# Designing an antibody Fv against an EfeO-type cupredoxin-like domain-containing protein

Target, from Mycolicibacterium psychrotolerans: MNKSGSFWAAVCLVATAATACGWASTSGTAGADAATVTIASMHYGPPVTVPPGARIAVTNNDSVEHSVTSDAANAFTVDVDGNQQGAFTAPSAPGEYTFHCKYHPAMHGTLIVK

Starting Fv, with heavy chain (HC) and light chain (LC) each numbered sequentially: VH: DVQLKQSGPGLVQPSQSLSITCTVSGFSLTDNRVHWVRQSPGKGLEWLGVIKEKGGTKYNAAFISRLTISKDNSKSQVFFKMNSLQANDTGIYYCGRESDTTAMDYWGQGTSVTVSS VL: DIQMTQTTSSLSASLGDRVTISCRASQDILNALNWYQQKPDGTVKLLIYYANKLASGVPSRFSGSGSGTDYSLTISNLEQEDIATYFCQQYFSSTYTFGGGTKLEIK

The two are predicted to dock like this:
């Protein structure tokens, strides 16, 4: 938790800040996420579309660890502990990027960069 | 050639601390996770914890109050410290690398630890 | 914690036999399961990951199967070098757990 307008709990499933989330003390990039990948019930949800190089938030609502790991080698990967948040940077090249969870490879998602 | 080599004392007095150093070669600690597992007669194999690429840790809840895992990326060393050892902590302690496929694909040689009274 | 049960603690078989070792999880682990081989000298080797994927360098006579709570390791055409203890391990939850092991002997 912090002061001056940021909360951590507002990083839940909705796009709008809830009463319990924190922000503000972040230097430089507050509110810069172009999209959020929300993980719940072992699923990534529908494809997200972002500009090249965009910051993408990841919210893990499951109690187990997941990753967002590109199927193409070395394009992106982020690990997010259960009930935590993370972020990654979209590739600079436009295209469709499929990804999976390295801990649960049957989980599949799609990132569209345009 | 991936290797994990372990060092540390084999005999520990009750209530003392155990320290083991796992020195790795053939891979980078900035790109790989290292797990710790022990094997004891009473409980078989037990996962103790992991240190992640960026230094974050996860611990088995039964050990979290007395276990610290840390590392020095530049020295290729992972450090295991467990406090307040008792007789039932006697066993063989292993470090191991997590593969890209999430399993421990290379294991250290093990450190045999005896807690005498 | 997710309990992993290998009800058979030891198993004897003849060279050339087909051997199956069972592992049961206390809940669905969605194939997040590894199999390890521990030789008598204590060295440990990964055999199978993600329930049924063969690890690098492992002979094709090893295979994994199962889903949900029930998993198996099968060794076809048993060889002398397969004398070892075999452990399953889940990585579905935040705390990884192992089965109790199955010691395989050649009779």
């Amino acid at each position: 938790m912090n002061k001056s307008g940021s909360f951590w709990a507002a990083v839940c499933l909705v796009a709008t800040a809830a009463t319990a989330c924190g922000w503000a003390s972040t230097s430089g990039t507050a509110g810069a996420d172009a999209a959020t990948v929300t993980i719940a019930s072992m699923h990534y949800g529908p494809p997200v579309t972002v500009p090249p190089g965009a910051r993408i938030a990841v919210t893990n609502n499951d109690s187990v660890e997941h990753s967002v790991t590109s199927d193409a080698a070395n394009a992106f990967t982020v690990d997010v502990d259960g009930n935590q948040q993370g972020a990654f940077t979209a590739p600079s090249a436009p295209g469709e990027y499929t990804f999976h969870c390295k801990y649960h490879p049957a989980m599949h998602g799609t990132l569209i960069v345009k | 050639d991936v290797q994990l080599k372990q060092s540390g004392p084999g005999l520990v007095q009750p209530s003392q601390s155990l320290s083991i150093t796992c020195t790795v070669s053939g891979f980078s600690l900035t790109d790989n996770r290292v797990h710790w597992v022990r094997q004891s007669p009473g409980k078989g194999l037990e996962w103790l914890g992991v240190i992640k690429e960026k230094g974050g840790t996860k611990y088995n809840a039964a050990f979290i109050s007395r276990l610290t895992i840390s590392k020095d990326n530049s020295k290729s060393q992972v450090f295991f410290k467990m406090n307040s050892l008792q007789a039932n902590d006697t066993g063989i302690y292993y470090c191991g690398r997590e593969s890209d496929t999430t399993a421990m694909d290379y294991w250290g040689q093990g450190t045999s630890v005896t807690v005498s009274s | 914690d997710i309990q992993m049960t290998q009800t058979t603690s030891s198993l004897s078989a003849s060279l050339g036999d087909r051997v199956t070792i069972s592992c049961r999880a206390s809940q669905d682990i969605l194939n997040a399961l590894n199999w390890y081989q521990q030789k008598p000298d204590g060295t440990v080797k990964l055999l199978i990951y993600y329930a049924n994927k063969l690890a690098s360098g492992v002979p094709s006579r090893f295979s994994g199967s199962g889903s949900g709570t029930d998993y198996s390791l099968t060794i076809s055409n048993l060889e002398q070098e397969d004398i070892a203890t075999y452990f399953c391990q889940q990585y579905f939850s935040s705390t990884y757990t192992f089965g109790g092991g199955t010691k395989l002997e050649i009779k």

Every structure and binding outcome here comes from computation rather than experiment.

## Trial 1

Problem: The starting design is the first baseline. In CDR-H2, HC K58 forms a salt bridge with target E65, and in CDR-L3, LC F92 packs against target M42, V64 and H104. Does predicted binding survive HC K58Y/LC F92I intact?

Solution: No, it weakens greatly, and no reliable pose emerges. Losing the positive charge, the aromatic ring or both could be responsible.

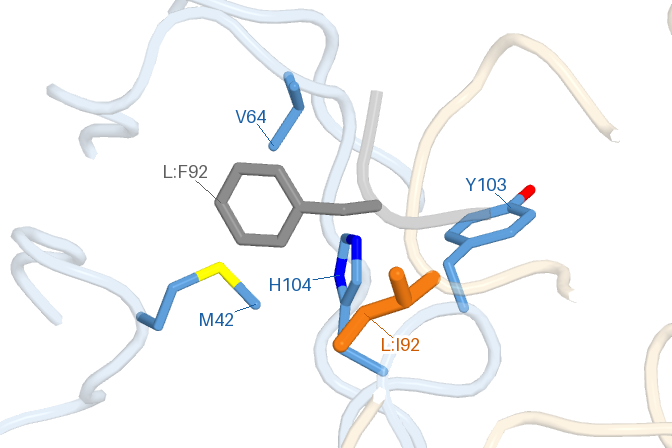
LC F92I near target M42, V64, Y103 and H104, with the old side chain gray, the new one orange and target residues blue. Throughout, dashed lines are the polar contacts of just the one model drawn; the description keeps to bonds found in a majority of the models.

## Trial 2

Problem: HC R33, in CDR-H1, forms salt bridges with target E65 and D79, hydrogen-bonds to Y103 and lies near the like-charged K102. HC E53, in CDR-H2, sits near another acid, target D79. What's HC R33K/E53D likely to do to binding?

Solution: Likely nothing. Both mutations conserve charge, so the same attractions and repulsions persist. LC Y50 loses a hydrogen bond to the target A106 backbone, at no apparent cost.

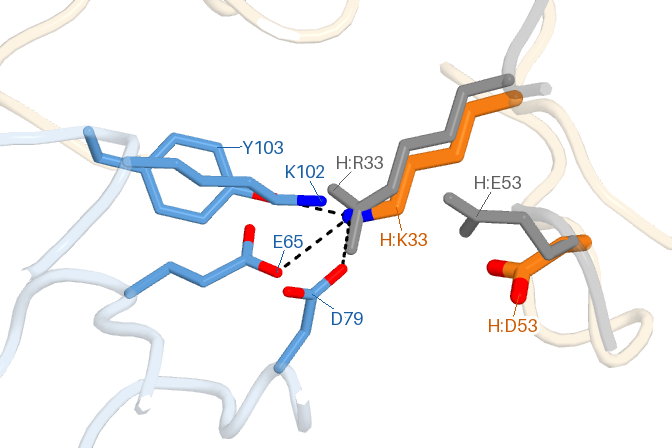
HC R33K/E53D with target E65, D79, K102 and Y103.

## Trial 3

Problem: LC F92 rests against target M42, V64 and H104, while nearby LC S94 grazes target S63 and V64. Determine whether predicted binding rises after LC F92I/S94E.

Solution: No, it falls, and the pose is uncertain. F92I has now featured in two setbacks, which suggests the ring matters, but placing a glutamate near target E65 could also hurt.

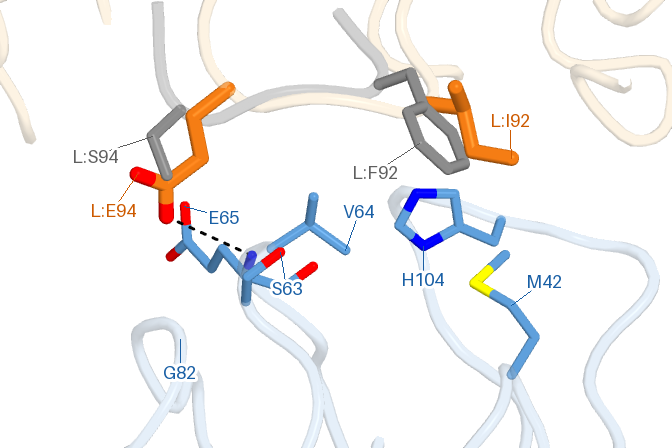
LC F92I/S94E with target M42, S63, V64, E65 and H104.

## Trial 4

Problem: HC R33 pairs with target E65 and D79 and hydrogen-bonds to Y103, with K102 close by. Does HC R33I confer improved recognition of the target?

Solution: No; predicted recognition is unaffected. Isoleucine only brushes target D79 and K102. HC K52 switches from target D81 to D79, and LC S94 gains packing and a hydrogen bond with target E65, though LC L30 and Y50 each lose a contact. The new interactions, plus relief of the repulsion with target K102, may offset the lost salt bridges.

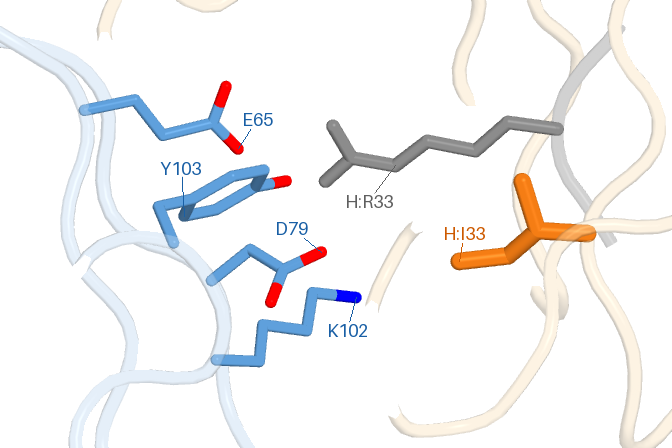
HC R33I with target E65, D79, K102 and Y103.

## Trial 5

Problem: LC S94 makes only glancing contact with target S63 and V64. Does predicted binding survive LC S94G intact?

Solution: Yes, intact. Glycine makes no lasting contact, and LC L30, Y50 and F92 lose their contacts with target M42, A106 and V64, respectively. These and the serine seem to contribute little in this baseline.

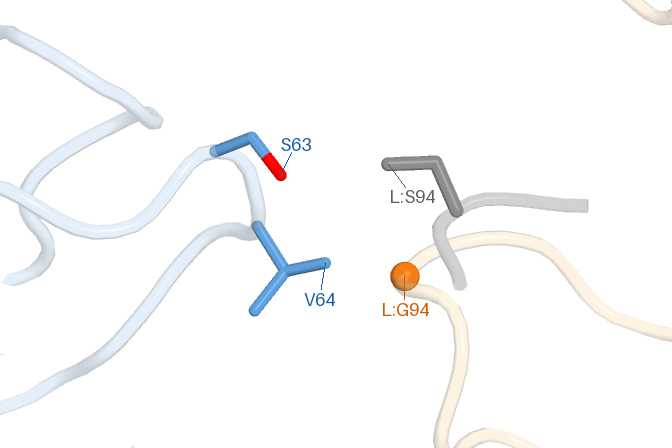
LC S94G with target S63 and V64.

## Trial 6

Problem: HC R33 engages target E65, D79 and Y103 beside K102. HC G56, in CDR-H2, has no stable contact, and LC S93 skims target V64. What's HC R33Y/HC G56N/LC S93T likely to do to binding?

Solution: Likely enhance it, and this becomes the baseline. HC Y33 packs against and hydrogen-bonds to target D79, while HC N56 and LC T93 make no lasting contact. As with R33I, HC K52 moves to target D79 and LC S94 engages target E65. HC E53 also no longer crowds target D79. Tyrosine plausibly helps by bonding to the acid without repelling target K102, but no single mutation can take the credit.

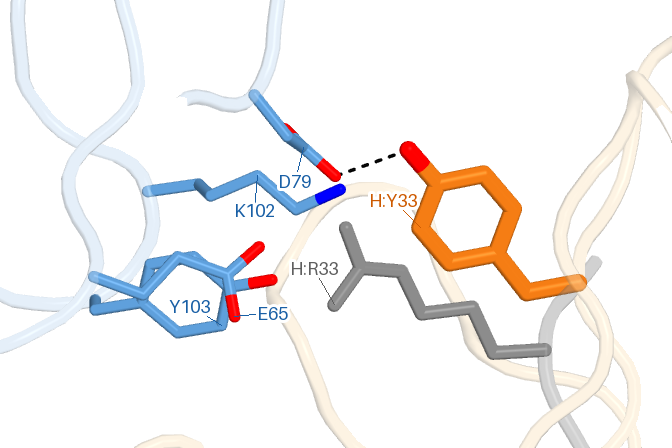
HC R33Y with target E65, D79, K102 and Y103.

## Trial 7

Problem: HC K58 now forms salt bridges with both E65 and D81 of the target. Determine whether predicted binding rises after HC K58A.

Solution: No, it falls sharply, leaving no dependable pose. This single mutation isolates the lysine, whose long, positive side chain probably anchors the Fv to these two acidic loop residues.

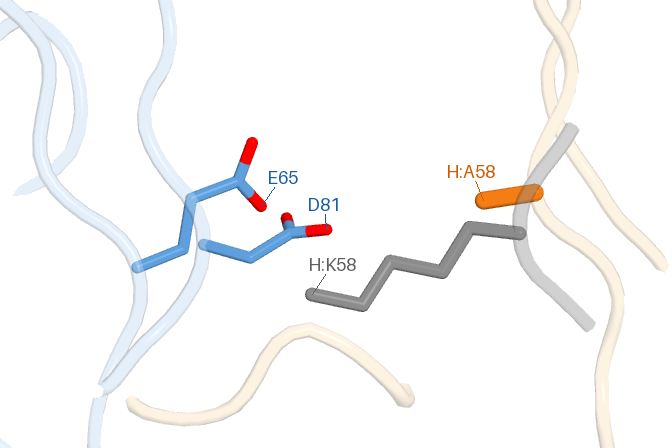
HC K58A with target E65 and D81.

## Trial 8

Problem: HC D100, in CDR-H3, has no consistent target contact. Does HC D100Q confer improved recognition of the target?

Solution: No; predicted recognition is unaffected, so the baseline keeps aspartate. The longer, neutral glutamine just reaches target N74, apparently too lightly to matter.

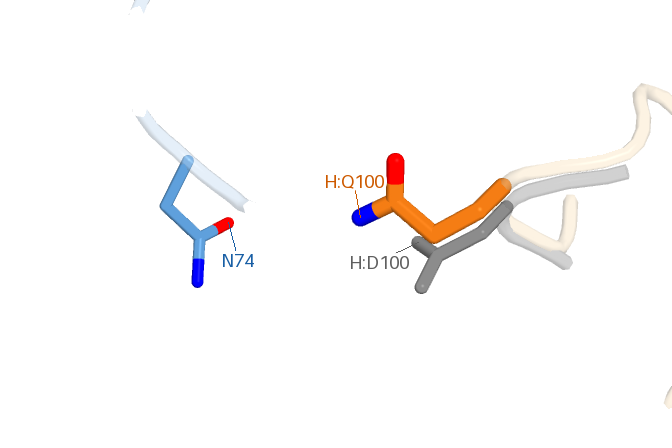
HC D100Q with target N74.

## Trial 9

Problem: LC L30, in CDR-L1, lightly touches target M42. Does predicted binding survive LC L30M intact?

Solution: Yes, intact, but the baseline keeps leucine. The flexible methionine packs against target M42, yet this added hydrophobic contact brings no clear gain.

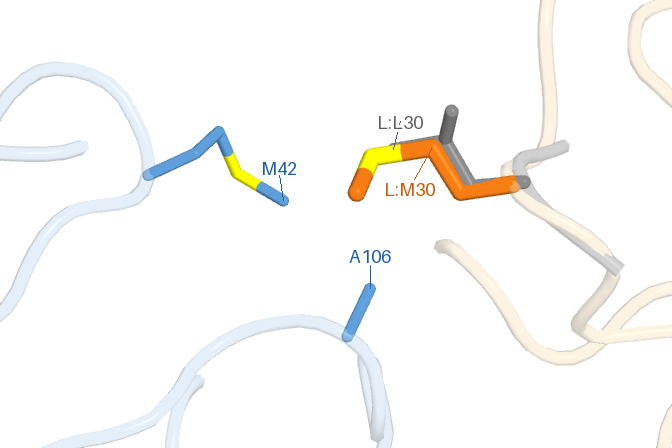
LC L30M with target M42 and A106.

## Trial 10

Problem: LC Y50, in CDR-L2, lies against target P105. LC F92 packs against target M42 and H104, and its backbone hydrogen-bonds to H104. What's LC Y50A/F92V likely to do to binding?

Solution: Likely diminish it greatly. Alanine still meets target P105 and valine keeps the backbone bond, but the packing against target M42 and H104 disappears. Smaller side chains probably cover these loops poorly, though the cost of losing each ring cannot be separated.

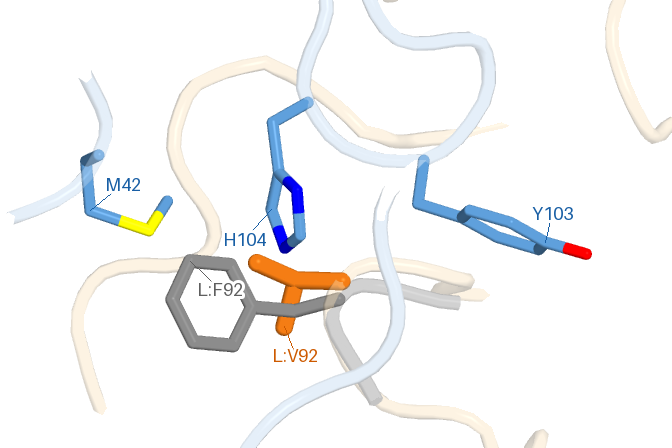
LC F92V with target M42, Y103 and H104.

## Trial 11

Problem: HC E98, in CDR-H3, forms a salt bridge with target K102. LC S94 hydrogen-bonds to target E65 and nestles against E65 and Y103. Determine whether predicted binding rises after HC E98S/LC S94R.

Solution: No, it falls. HC S98 loses the bridge, and LC R94 only grazes target E65 despite its complementary charge. HC K58 also loses its bridge to target E65, and HC Y33 its packing against target D79. Arginine may be too bulky here, although the lost acid could equally be responsible.

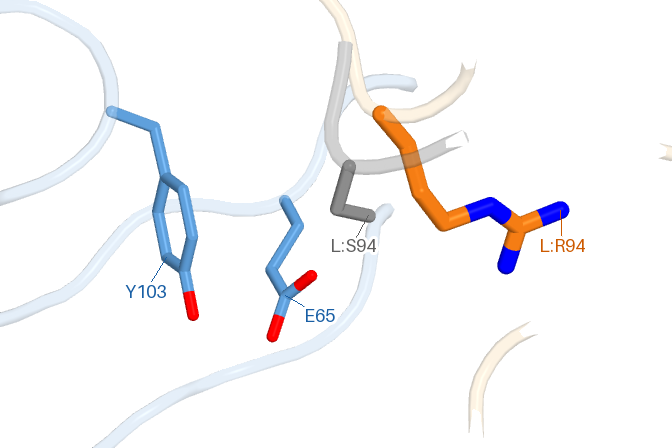
LC S94R with target E65 and Y103.

## Trial 12

Problem: HC Y33 holds target D79, LC S94 contacts target E65 and Y103, and LC Y96, in CDR-L3, brushes target Y103. Does HC Y33V/LC S94F/LC Y96H confer improved recognition of the target?

Solution: No, predicted recognition worsens. Valine merely grazes target K102, phenylalanine does the same to target E65, and histidine makes no stable contact. Two hydroxyl groups that bonded to target acids are gone, and new hydrogen bonds from HC K52 and LC Y50 apparently cannot compensate.

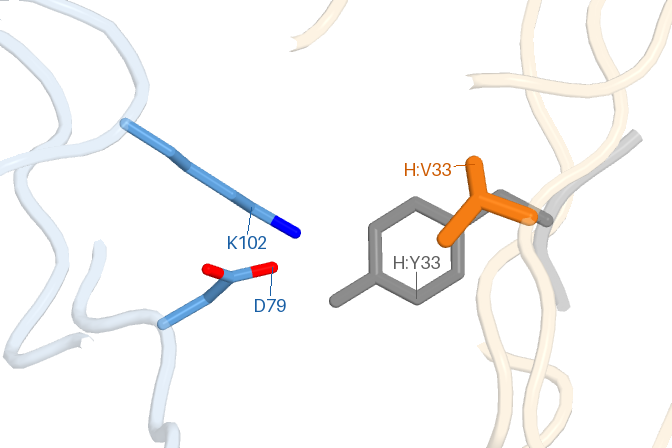
HC Y33V with target D79 and K102.

## Trial 13

Problem: HC D100 has no lasting contact, while LC Y91, in CDR-L3, packs against target Y103. Does predicted binding survive HC D100Q/LC Y91S intact?

Solution: Yes, and it improves, so both mutations enter the baseline. Glutamine lightly touches target T77 and K102, serine only skims target Y103, and LC Y50 gains a hydrogen bond to the target K102 backbone. D100Q alone changed little, which points to Y91S or the combination. Removing the ring may let the target loop settle more favorably.

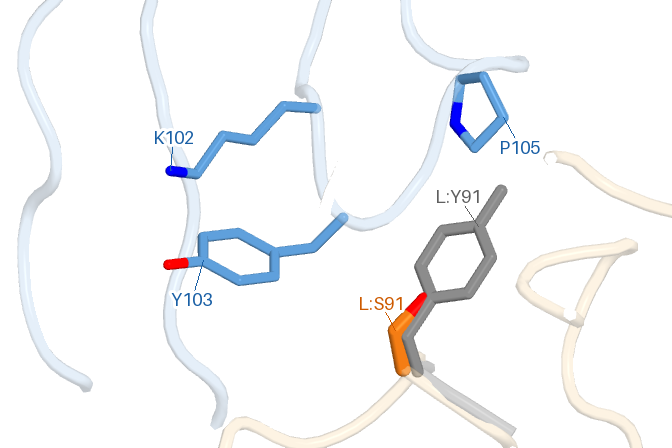
LC Y91S with target K102, Y103 and P105.

## Trial 14

Problem: HC K58 bridges target E65 and D81, while LC T95, in CDR-L3, has no stable contact. What's HC K58P/LC T95V likely to do to binding?

Solution: Likely diminish it. Neither new residue holds the target, the pose shifts, and HC Y33 loses a hydrogen bond it had been making to target K102. Given the result for K58A, the missing lysine is the probable cause.

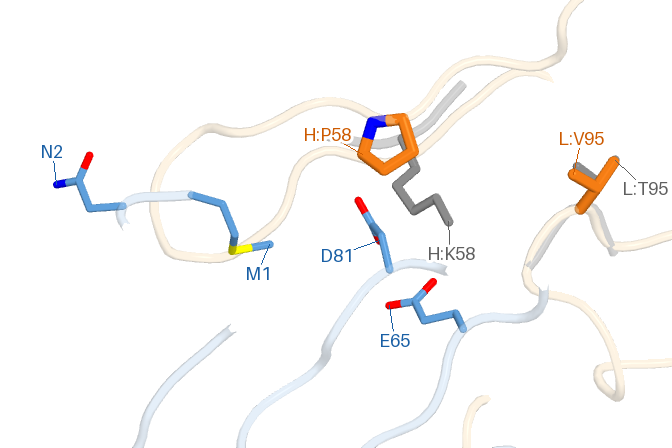
HC K58P/LC T95V with target M1, N2, E65 and D81.

## Trial 15

Problem: HC E53 makes no consistent target contact in this baseline. Determine whether predicted binding rises after HC E53P.

Solution: Yes, it rises, and the baseline takes the proline. It makes no lasting contact either, but HC Y33 now packs against target K102, and HC Q100 against target T77. The effect seems indirect: proline may stiffen CDR-H2, and it removes a negative charge from a loop facing target acids.

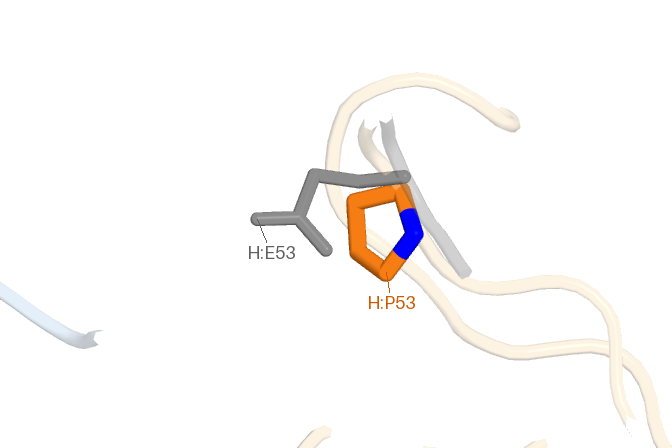
HC E53P, with no target residue close enough to be drawn.

## Trial 16

Problem: HC Y33 packs against and hydrogen-bonds to target D79 and K102. LC Y50 bonds to the target K102 backbone and rests against P105, and LC S94 contacts target E65 and Y103. Does HC Y33L/LC Y50D/LC S94P confer improved recognition of the target?

Solution: No, predicted recognition worsens greatly, and the pose shifts. Leucine only brushes target D79 and K102, aspartate keeps just the P105 contact, and proline makes no stable contact. Losing the hydrogen bonds from three hydroxyl groups at once plausibly explains the decline.

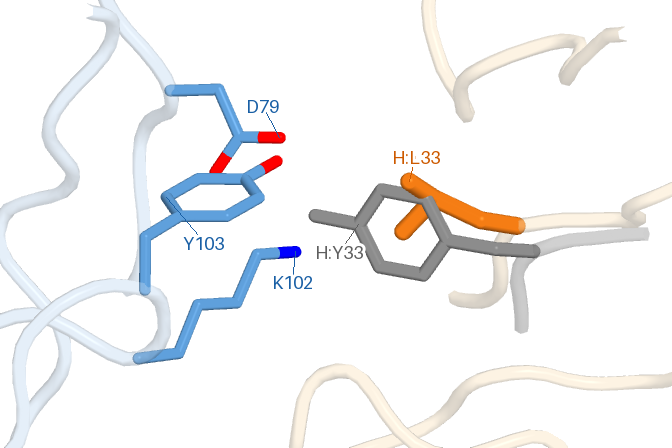
HC Y33L with target D79, K102 and Y103.

## The resulting design

The best design comes from trial 15 and carries HC R33Y/E53P/G56N/D100Q and LC Y91S/S93T. It is predicted to bind far better than the start, with a confidently modelled interface.

Final sequence: VH: DVQLKQSGPGLVQPSQSLSITCTVSGFSLTDNYVHWVRQSPGKGLEWLGVIKPKGNTKYNAAFISRLTISKDNSKSQVFFKMNSLQANDTGIYYCGRESQTTAMDYWGQGTSVTVSS VL: DIQMTQTTSSLSASLGDRVTISCRASQDILNALNWYQQKPDGTVKLLIYYANKLASGVPSRFSGSGSGTDYSLTISNLEQEDIATYFCQQSFTSTYTFGGGTKLEIK

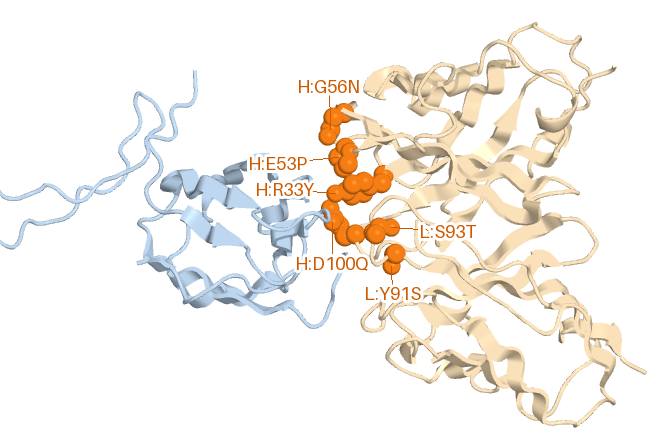
The final complex, with the target pale blue, the binder pale orange and side chains that differ from the start as orange spheres.

## What this target wants

The predictions favor lysines facing the target's acidic patch. HC K58, pairing with target E65 and D81, has the clearest support, while HC K52, never mutated, pairs with target E65 and D79. Between target D79 and K102, they favor a neutral hydrogen-bonding ring, HC Y33. HC E98 supplies an acid for target K102, HC T102 packs against target K102 and Y103, and HC Q100 reaches target T77.

On the light chain, they favor aromatics against the target loops, with LC F92 at M42 and H104 and LC Y50 at P105, plus a small hydroxyl, LC S94, beside target E65. These preferences rest on combined mutations. Proline at HC 53 helps, apparently indirectly, as does serine at LC 91 when paired with HC Q100.

The predictions argue against replacing HC K58 and, less certainly, against shrinking LC F92 or Y50, removing HC E98, dropping the HC Y33 hydroxyl, or putting bulky or charged side chains at LC 94.